# Mutating a nanobody against a Natronolimnobius protein

The starting design was a 118-residue nanobody with no reliable pose on its target, a carboxymuconolactone decarboxylase-like domain-containing protein from Natronolimnobius sp. AArcel1. All structures and binding outcomes here were computed, not measured.

Target sequence: MNTELWTETGLTSQESECVILAIARAMDFDYQWHDHVIAARERAGLSRDTILAISREETDAIDEPNRSLVEYAFEFVETAGNISEKTHERIASEYSDNTIAGLAILAGYYVSMVHILRVLDIRLEEEFVGWELENYNS

Starting nanobody: QVQLVETGGGLVQPGGSLKLSCAASGSIPSNIDMGWYRQAPGKQRELVATMFDEDGSYSEDSVKGRFTISRDNAKNTVYLQMNSLKPEDTAVYYCNAWLSNIFPFDYWGQGTQVTVSS

Predicted structure:
């Protein structure tokens, strides 16, 4: 696998974190949610309101293009990748074919990481930030 | 391979100024985020400031108004201008280059010591 191709997909860190957070929320995986809330806020600059909207699955409160990415990620988990034509067309109106391929692989990778880390019983070593950020003030 | 090289640290009196530089070399993604962290003795490493890909920045509350992050994309270099330095700013300052992805691009410099002391 050419890792340079995946790092050049065209997604920003905010866009990627939206997908990753949506996957973690849809699969109720606290480890991934925790690490990526911190990364999204402190490294990518994703707003607290957007993270809360992802947590509550209130996608109408999220601005484009992040809304379409979050909706894609939720659908990806729910349908096991059987993305509807409507959802695909929304993504395709914003992103190149190369980025669409990278998006699918990003989503699949983070779904697989949920499964792997759960099987290996990998646990947080610090207090969970909370699904609504109740233990996280940034 | 990516290397991050910090320069500009040193000893300065309270109220003084320093400018840190971090030059990144190697295969660097075009939309990389770059930033500065610091670690005081016996404390956890903490974020100081981040320069986002799309002309945004974040600064920790304790340094707002005193520290300014800036970036020269042509040189893959990020700067931290530190003014009105206080003894509590004493720490090793680390440069970081980061992009959220399948295999996160997450590289750290060796660190540069900043000491604020009379």
């Amino acid at each position: 696998m050419n890792t340079e191709l995946w790092t050049e997909t065209g997604l920003t860190s905010q866009e990627s974190e939206c997908v990753i957070l949506a996957i973690a929320r849809a699969m109720d995986f606290d480890y991934q949610w925790h690490d990526h809330v911190i990364a999204a806020r402190e490294r990518a600059g994703l707003s607290r309101d957007t993270i809360l909207a992802i947590s509550r699955e209130e996608t109408d409160a999220i601005d484009e293009p992040n809304r379409s990415l979050v909706e894609y990620a939720f659908e990806f988990v729910e349908t096991a990748g059987n993305i509807s034509e409507k959802t695909h067309e929304r993504i395709a109106s914003e992103y190149s074919d190369n980025t669409i391929a990278g998006l699918a692989i990003l989503a699949g990778y983070y779904v697989s990481m949920v499964h792997i880390l759960r099987v290996l019983d990998i646990r947080l070593e610090e207090e969970f930030v909370g699904w609504e950020l109740e233990n996280y003030n940034s | 391979q990516v290397q991050l090289v910090e320069t500009g640290g040193g000893l300065v009196q309270p109220g003084g100024s320093l400018k840190l530089s971090c030059a990144a070399s190697g295969s660097i993604p075009s939309n990389i985020d770059m930033g500065w962290y610091r670690q005081a003795p016996g404390k956890q490493r903490e974020l100081v400031a981040t320069m986002f890909d799309e002309d945004g920045s974040y600064s920790e509350d304790s340094v707002k108004g005193r520290f300014t992050i800036s970036r020269d994309n042509a040189k893959n270099t990020v700067y931290l201008q530190m003014n009105s330095l206080k003894p509590e700013d004493t720490a090793v300052y680390y440069c970081n280059a980061w992009l959220s992805n399948i295999f996160p691009f997450d590289y750290w410099g060796q660190g540069t010591q900043v000491t604020v002391s009379s």

Residues are numbered sequentially along each chain, not by an antibody scheme. Every mutation was in the nanobody, and each variant was built on and compared with the running best.

## The CDR2 and CDR3 loops

The first variant had lysine in place of Glu54 (CDR2) and serine in place of Pro104 (CDR3). Without a settled pose, neither old residue had known contacts. Predicted affinity was lower, and the pair was dropped. The variant had no dependable pose either, so contacts could not explain the loss.

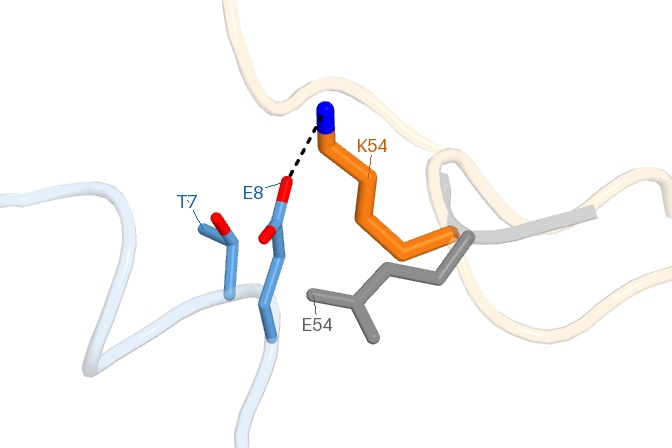
Lysine in place of Glu54 with target Thr7 and Glu8, the old binder laid onto the new pose (in close-ups, old side chains are gray, new ones orange and target residues blue). Only one of the repeated predictions is pictured each time, with dashes for its possible hydrogen bonds; the discussion ignores those that don't recur across predictions.

Next came valine in place of Phe52 (CDR2) and leucine in place of Phe103 (CDR3), again with no known contacts. This pair was predicted to diminish binding and was discarded. Both mutations removed aromatic surface, but with the pose still uncertain, the cause remained unknown.

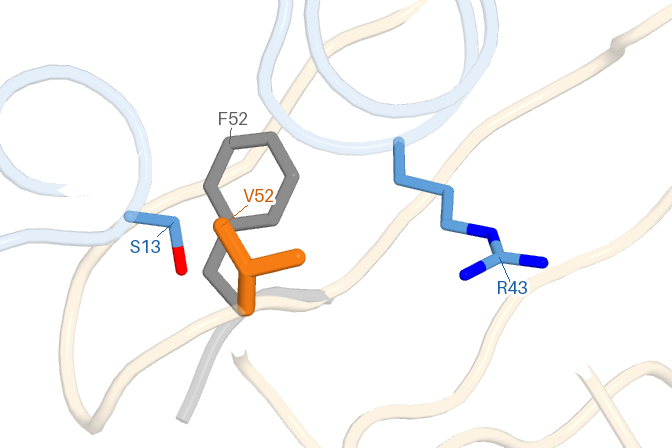
Valine in place of Phe52 with target Ser13 and Arg43, the old binder laid onto the new pose.

Two other CDR3 aromatics without assigned partners followed, with tyrosine in place of Trp98 and leucine in place of Phe105. Predicted affinity was higher, and this became the running best. A credible pose emerged, with Tyr98 against target Arg43 and Leu105 grazing target Thr7. Aromatic rings pair well with arginine, although either mutation could have been responsible.

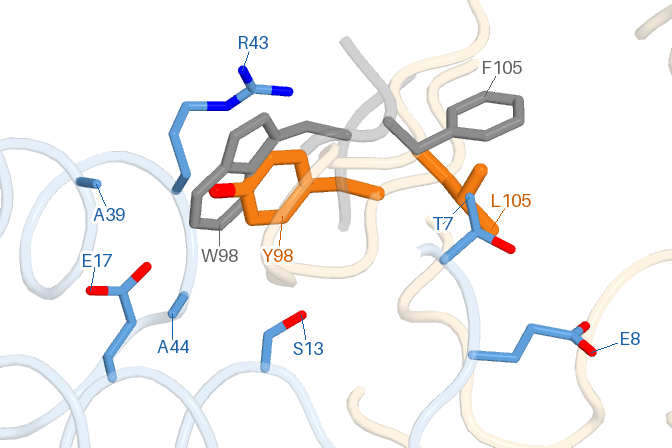
Tyrosine in place of Trp98 and leucine in place of Phe105, with target residues including Thr7, Glu17 and Arg43.

## Around target Trp6 and residues 41 to 45

The next variant carried tyrosine in place of Phe52, which had rested on target Ala44 and Gly45, and glycine in place of Asn101. The asparagine had lain against target Thr7 and hydrogen-bonded to the backbone of Trp6 and Thr7. The pair was predicted to boost binding and was kept. Tyr52 held the same patch, while the Gly101 backbone bonded to target Tyr110. Nanobody Phe103 gained packing on target Thr7, and Ser100 lost a backbone bond to target Ser16. Glycine's flexibility may have let the loop reseat, though its effect was not isolated.

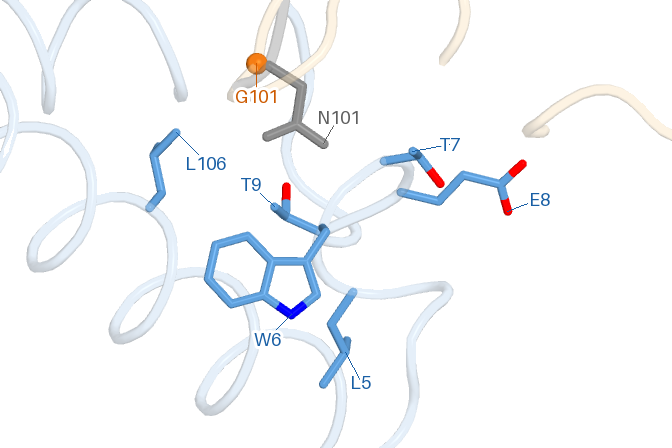
Glycine in place of Asn101, with target residues including Trp6, Thr7 and Leu106.

Lysine in place of Tyr58 (CDR2), which had no steady contact, came with isoleucine in place of Phe103, which had leaned on target Trp6 and Thr7. Predicted affinity rose, and both were carried forward. Ile103 still touched Thr7 and formed a backbone-to-backbone hydrogen bond with Trp6, while nanobody Leu105 settled onto Thr7. A smaller side chain perhaps let the main chains approach. Lys58 sat near the like charge of target Arg41, which offered no obvious benefit.

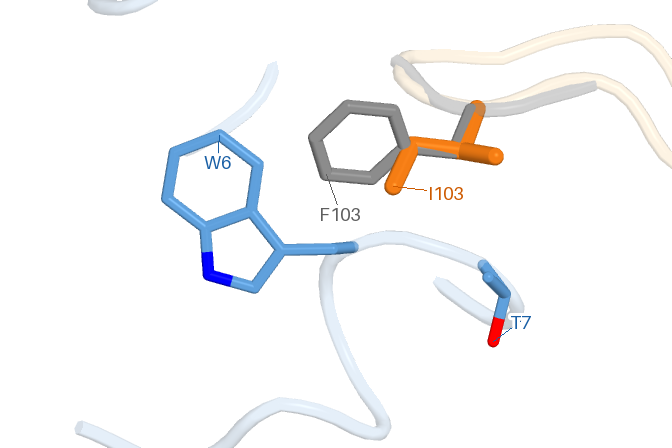
Isoleucine in place of Phe103, with target Trp6 and Thr7.

Another variant combined alanine in place of Pro29 (CDR1) with arginine in place of Ile102. The proline had touched target Glu8, and the isoleucine had nestled among target Trp6, Ile105, Leu106 and Tyr109. The result was lower predicted affinity, so the running best stood. Ala29 still met Glu8. Arg102 bonded to the Trp6 backbone and packed against Trp6 and Tyr109, but lost Ile105 and Leu106. The backbone bond from nanobody Ile103 and the packing from nanobody Leu105 also disappeared. A charged side chain probably suited this hydrophobic patch poorly.

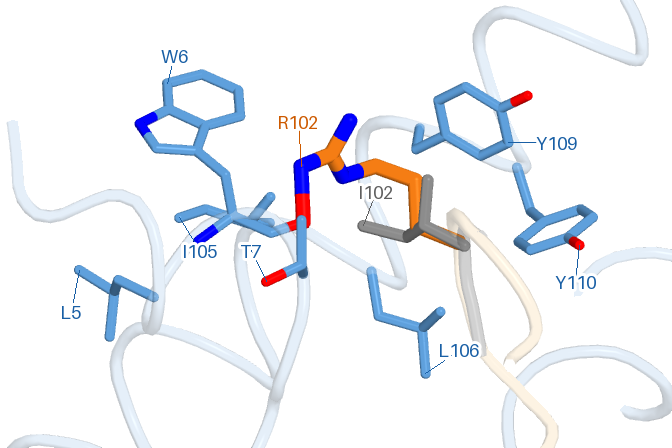
Arginine in place of Ile102, with target residues including Trp6, Ile105, Leu106 and Tyr109.

Glutamine in place of Tyr98 removed the ring lying on target Arg43, and isoleucine in place of Gly101 altered the residue bonded to target Tyr110. Predicted affinity was far lower, and neither was kept. The pose became unreliable, plausibly through losing the ring, crowding the loop, or both.

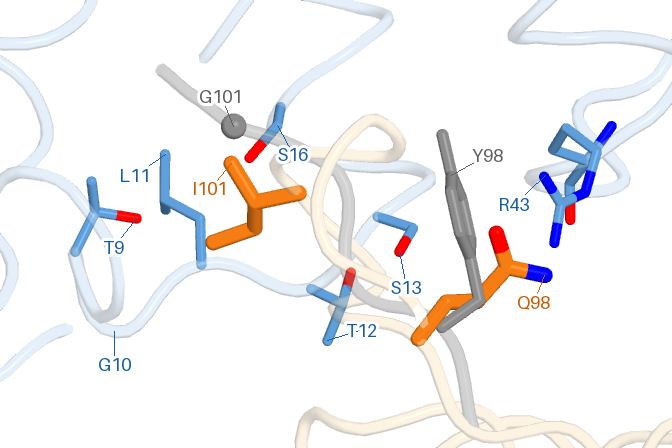
Isoleucine in place of Gly101 and glutamine in place of Tyr98, laid onto the earlier pose with target residues including Thr12, Ser16 and Arg43.

## CDR1 and CDR2 along the target surface

Lysine in place of Asn31 (CDR1) was tried with asparagine in place of Glu54. Asn31 had hydrogen-bonded to the backbone of target Gly10 and Leu11, while Glu54 had no lasting partner. The mutations were predicted to boost binding and joined the running best. Lys31 lay against target Leu11 and Thr12, Asn54 bonded to target Gln14, and nanobody framework Tyr37 gained a hydrogen bond to target Arg43. Both mutations made the nanobody less negative, which may also have suited this acidic target.

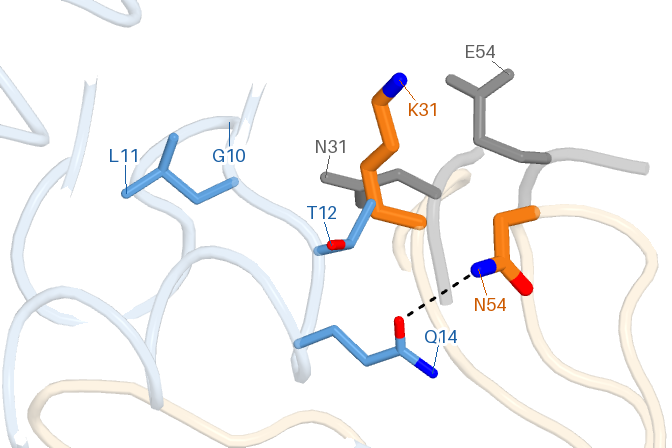
Lysine in place of Asn31 and asparagine in place of Glu54, with target Gly10, Leu11, Thr12 and Gln14.

Then came tyrosine in place of Pro29, at target Glu8, and phenylalanine in place of Tyr52, at target Ala44 and Gly45. Predicted affinity fell sharply, and the variant was set aside. Both new residues kept the same partners, so the contacts did not explain the drop. Proline's rigidity or the Tyr52 hydroxyl might have mattered.

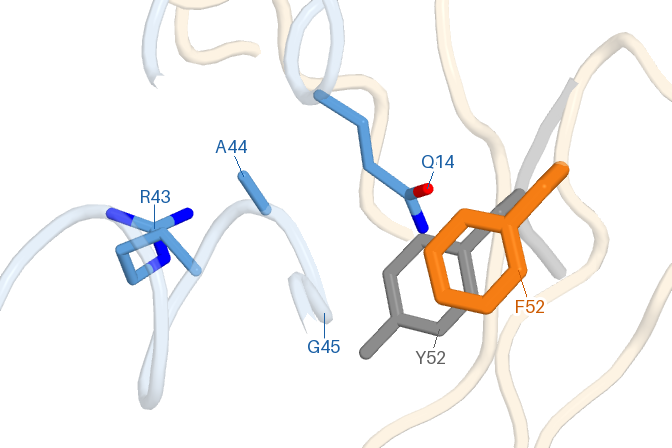
Phenylalanine in place of Tyr52, with target Gln14, Arg43, Ala44 and Gly45.

Proline in place of Tyr52 changed the same Ala44 and Gly45 contact, alongside tyrosine in place of Lys58, which had been near target Arg41. This combination was predicted to diminish binding greatly and was dropped. Pro52 made no steady contact, and Tyr58 only brushed Arg41. Lost ring packing or a distorted CDR2 may have outweighed any relief of charge repulsion.

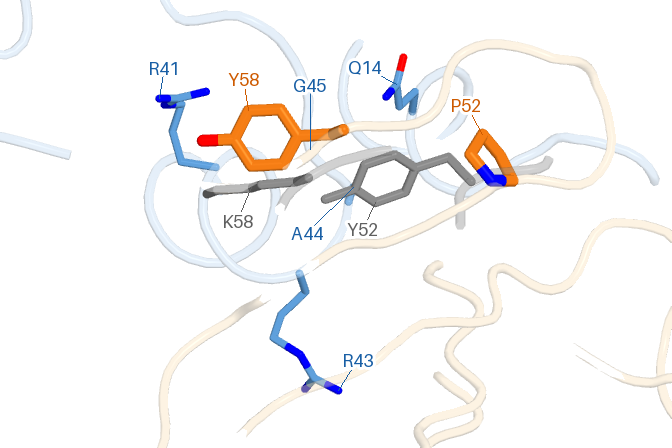
Proline in place of Tyr52 and tyrosine in place of Lys58, with target residues including Arg41, Ala44 and Gly45.

Phenylalanine in place of Tyr52, the ring on target Ala44 and Gly45, was next paired with glutamine in place of Asn96 (CDR3), which had hydrogen-bonded to target Arg43. Predicted affinity was much lower, leaving the running best unchanged. No trustworthy pose remained. The longer amide may have fitted Arg43 poorly, but this second loss with Phe52 also cast suspicion on the missing hydroxyl.

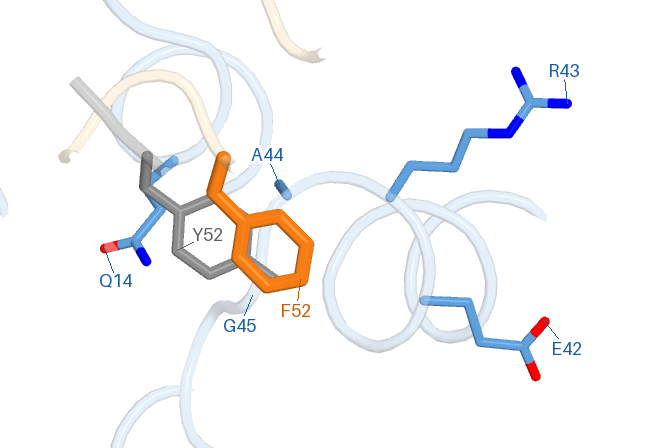
Phenylalanine in place of Tyr52, with target residues including Arg43, Ala44 and Gly45.

## Around target residues 12 to 17 and their neighbors

One variant had alanine in place of Ser100 and valine in place of Ile102. The serine had packed against and hydrogen-bonded to target Ser13 and Glu17, and the isoleucine had occupied the patch around target Trp6. Predicted affinity was essentially unchanged, and the pair was not adopted. Ala100 retained the packing and the backbone bond to Ser13, losing the bond to Glu17. Val102 kept its hydrophobic partners and added a backbone bond with Trp6, which nanobody Ile103 now also touched. Small gains and losses may have cancelled.

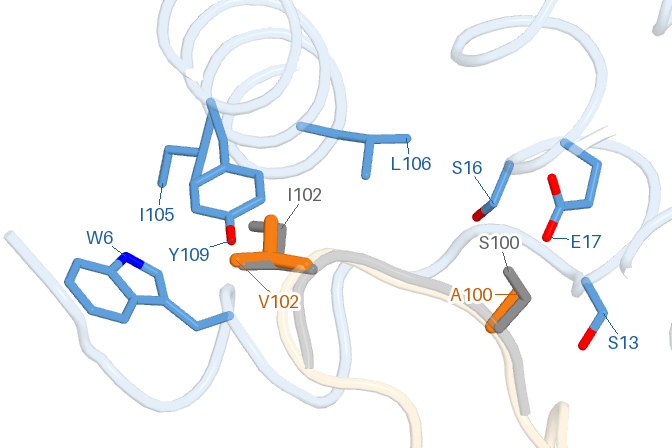
Valine in place of Ile102 and alanine in place of Ser100, with target residues including Trp6, Ser13, Glu17 and Tyr109.

Leucine in place of Pro29, beside target Glu8, accompanied valine in place of Tyr98, on target Arg43. Together they were predicted to diminish binding severely, and neither was retained. The pose was no longer dependable. Valine probably could not cover arginine as the ring had, though losing the proline may have contributed.

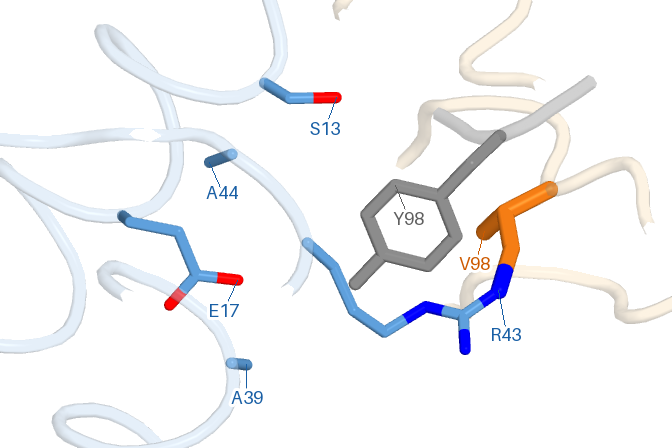
Valine in place of Tyr98, with target residues including Glu17, Ala39 and Arg43.

Threonine in place of Tyr98 and tyrosine in place of Gly101 revisited the contacts with target Arg43 and Tyr110, respectively. Predicted affinity was far lower, so the running best stayed. Again no firm pose formed, consistent with a need for the ring at 98, little room at 101, or both.

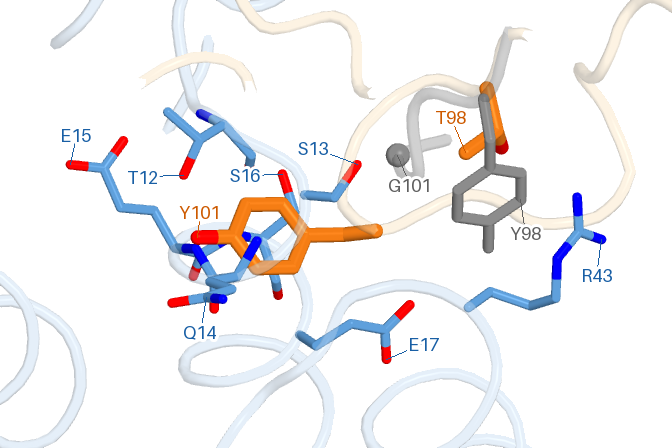
Tyrosine in place of Gly101 and threonine in place of Tyr98, laid onto the earlier pose with target residues including Ser13, Glu17 and Arg43.

In CDR2, serine in place of Asp53, which had pressed against target Thr12, came with threonine in place of Ser57, which had no consistent contact. Predicted affinity was higher, and both were kept. Ser53 only skimmed Thr12 and Thr57 found no steady partner, so contacts did not account for the gain. Shedding another negative charge may have helped.

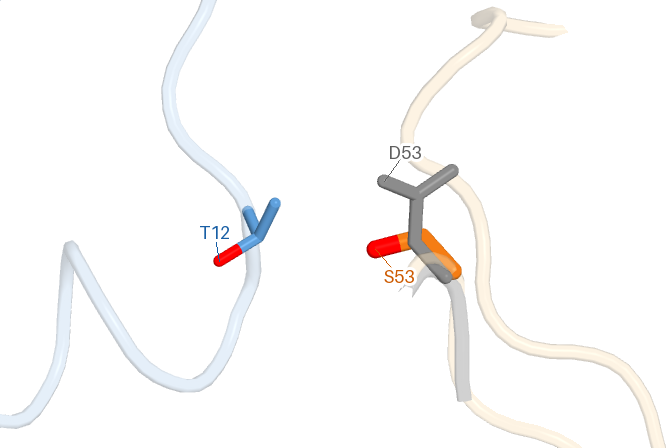
Serine in place of Asp53, with target Thr12.

## The whole interface

That last variant was the overall best, with a confidently modelled interface and far higher predicted affinity than the start. It carried Lys31, Tyr52, Ser53, Asn54, Thr57, Lys58, Tyr98, Gly101, Ile103 and Leu105.

Final nanobody: QVQLVETGGGLVQPGGSLKLSCAASGSIPSKIDMGWYRQAPGKQRELVATMYSNDGTKSEDSVKGRFTISRDNAKNTVYLQMNSLKPEDTAVYYCNAYLSGIIPLDYWGQGTQVTVSS

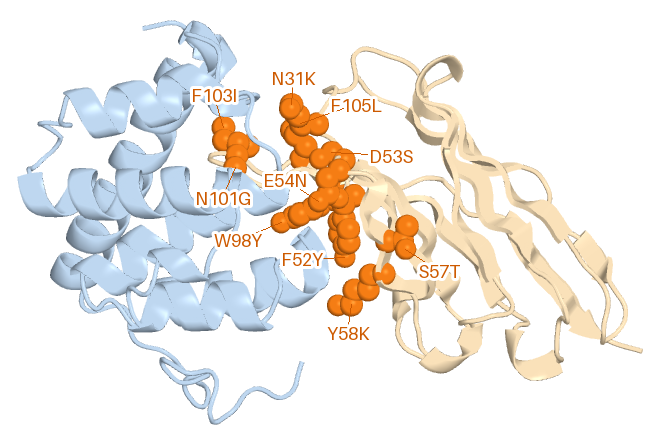
The final complex, with the target pale blue, the nanobody pale orange and side chains that differ from the start as orange spheres.

Because mutations came in pairs, individual preferences remained inferences. The predictions favored surrounding target Arg43 with a ring from nanobody Tyr98, hydrogen bonds from Tyr37 and Asn96, and a salt bridge from Asp106. Nearby, nanobody Tyr52 covered target Ala44 and Gly45, and Lys58 ultimately bonded to the backbone of target Arg41.

The target's patch of Trp6, Ile105, Leu106 and Tyr109 suited a branched hydrophobic residue at nanobody position 102, with Gly101 bonded to target Tyr110. A small residue at 100 fitted against target Ser13 and Glu17. Nanobody Pro29, Lys31, Asp33 and Leu99 completed the interface along target Glu8 and Leu11 to Ser13.

The predictions disfavored variants with arginine at 102, bulk at 101, a nonaromatic residue at 98, glutamine at 96, or any tested replacement of Pro29 or Tyr52.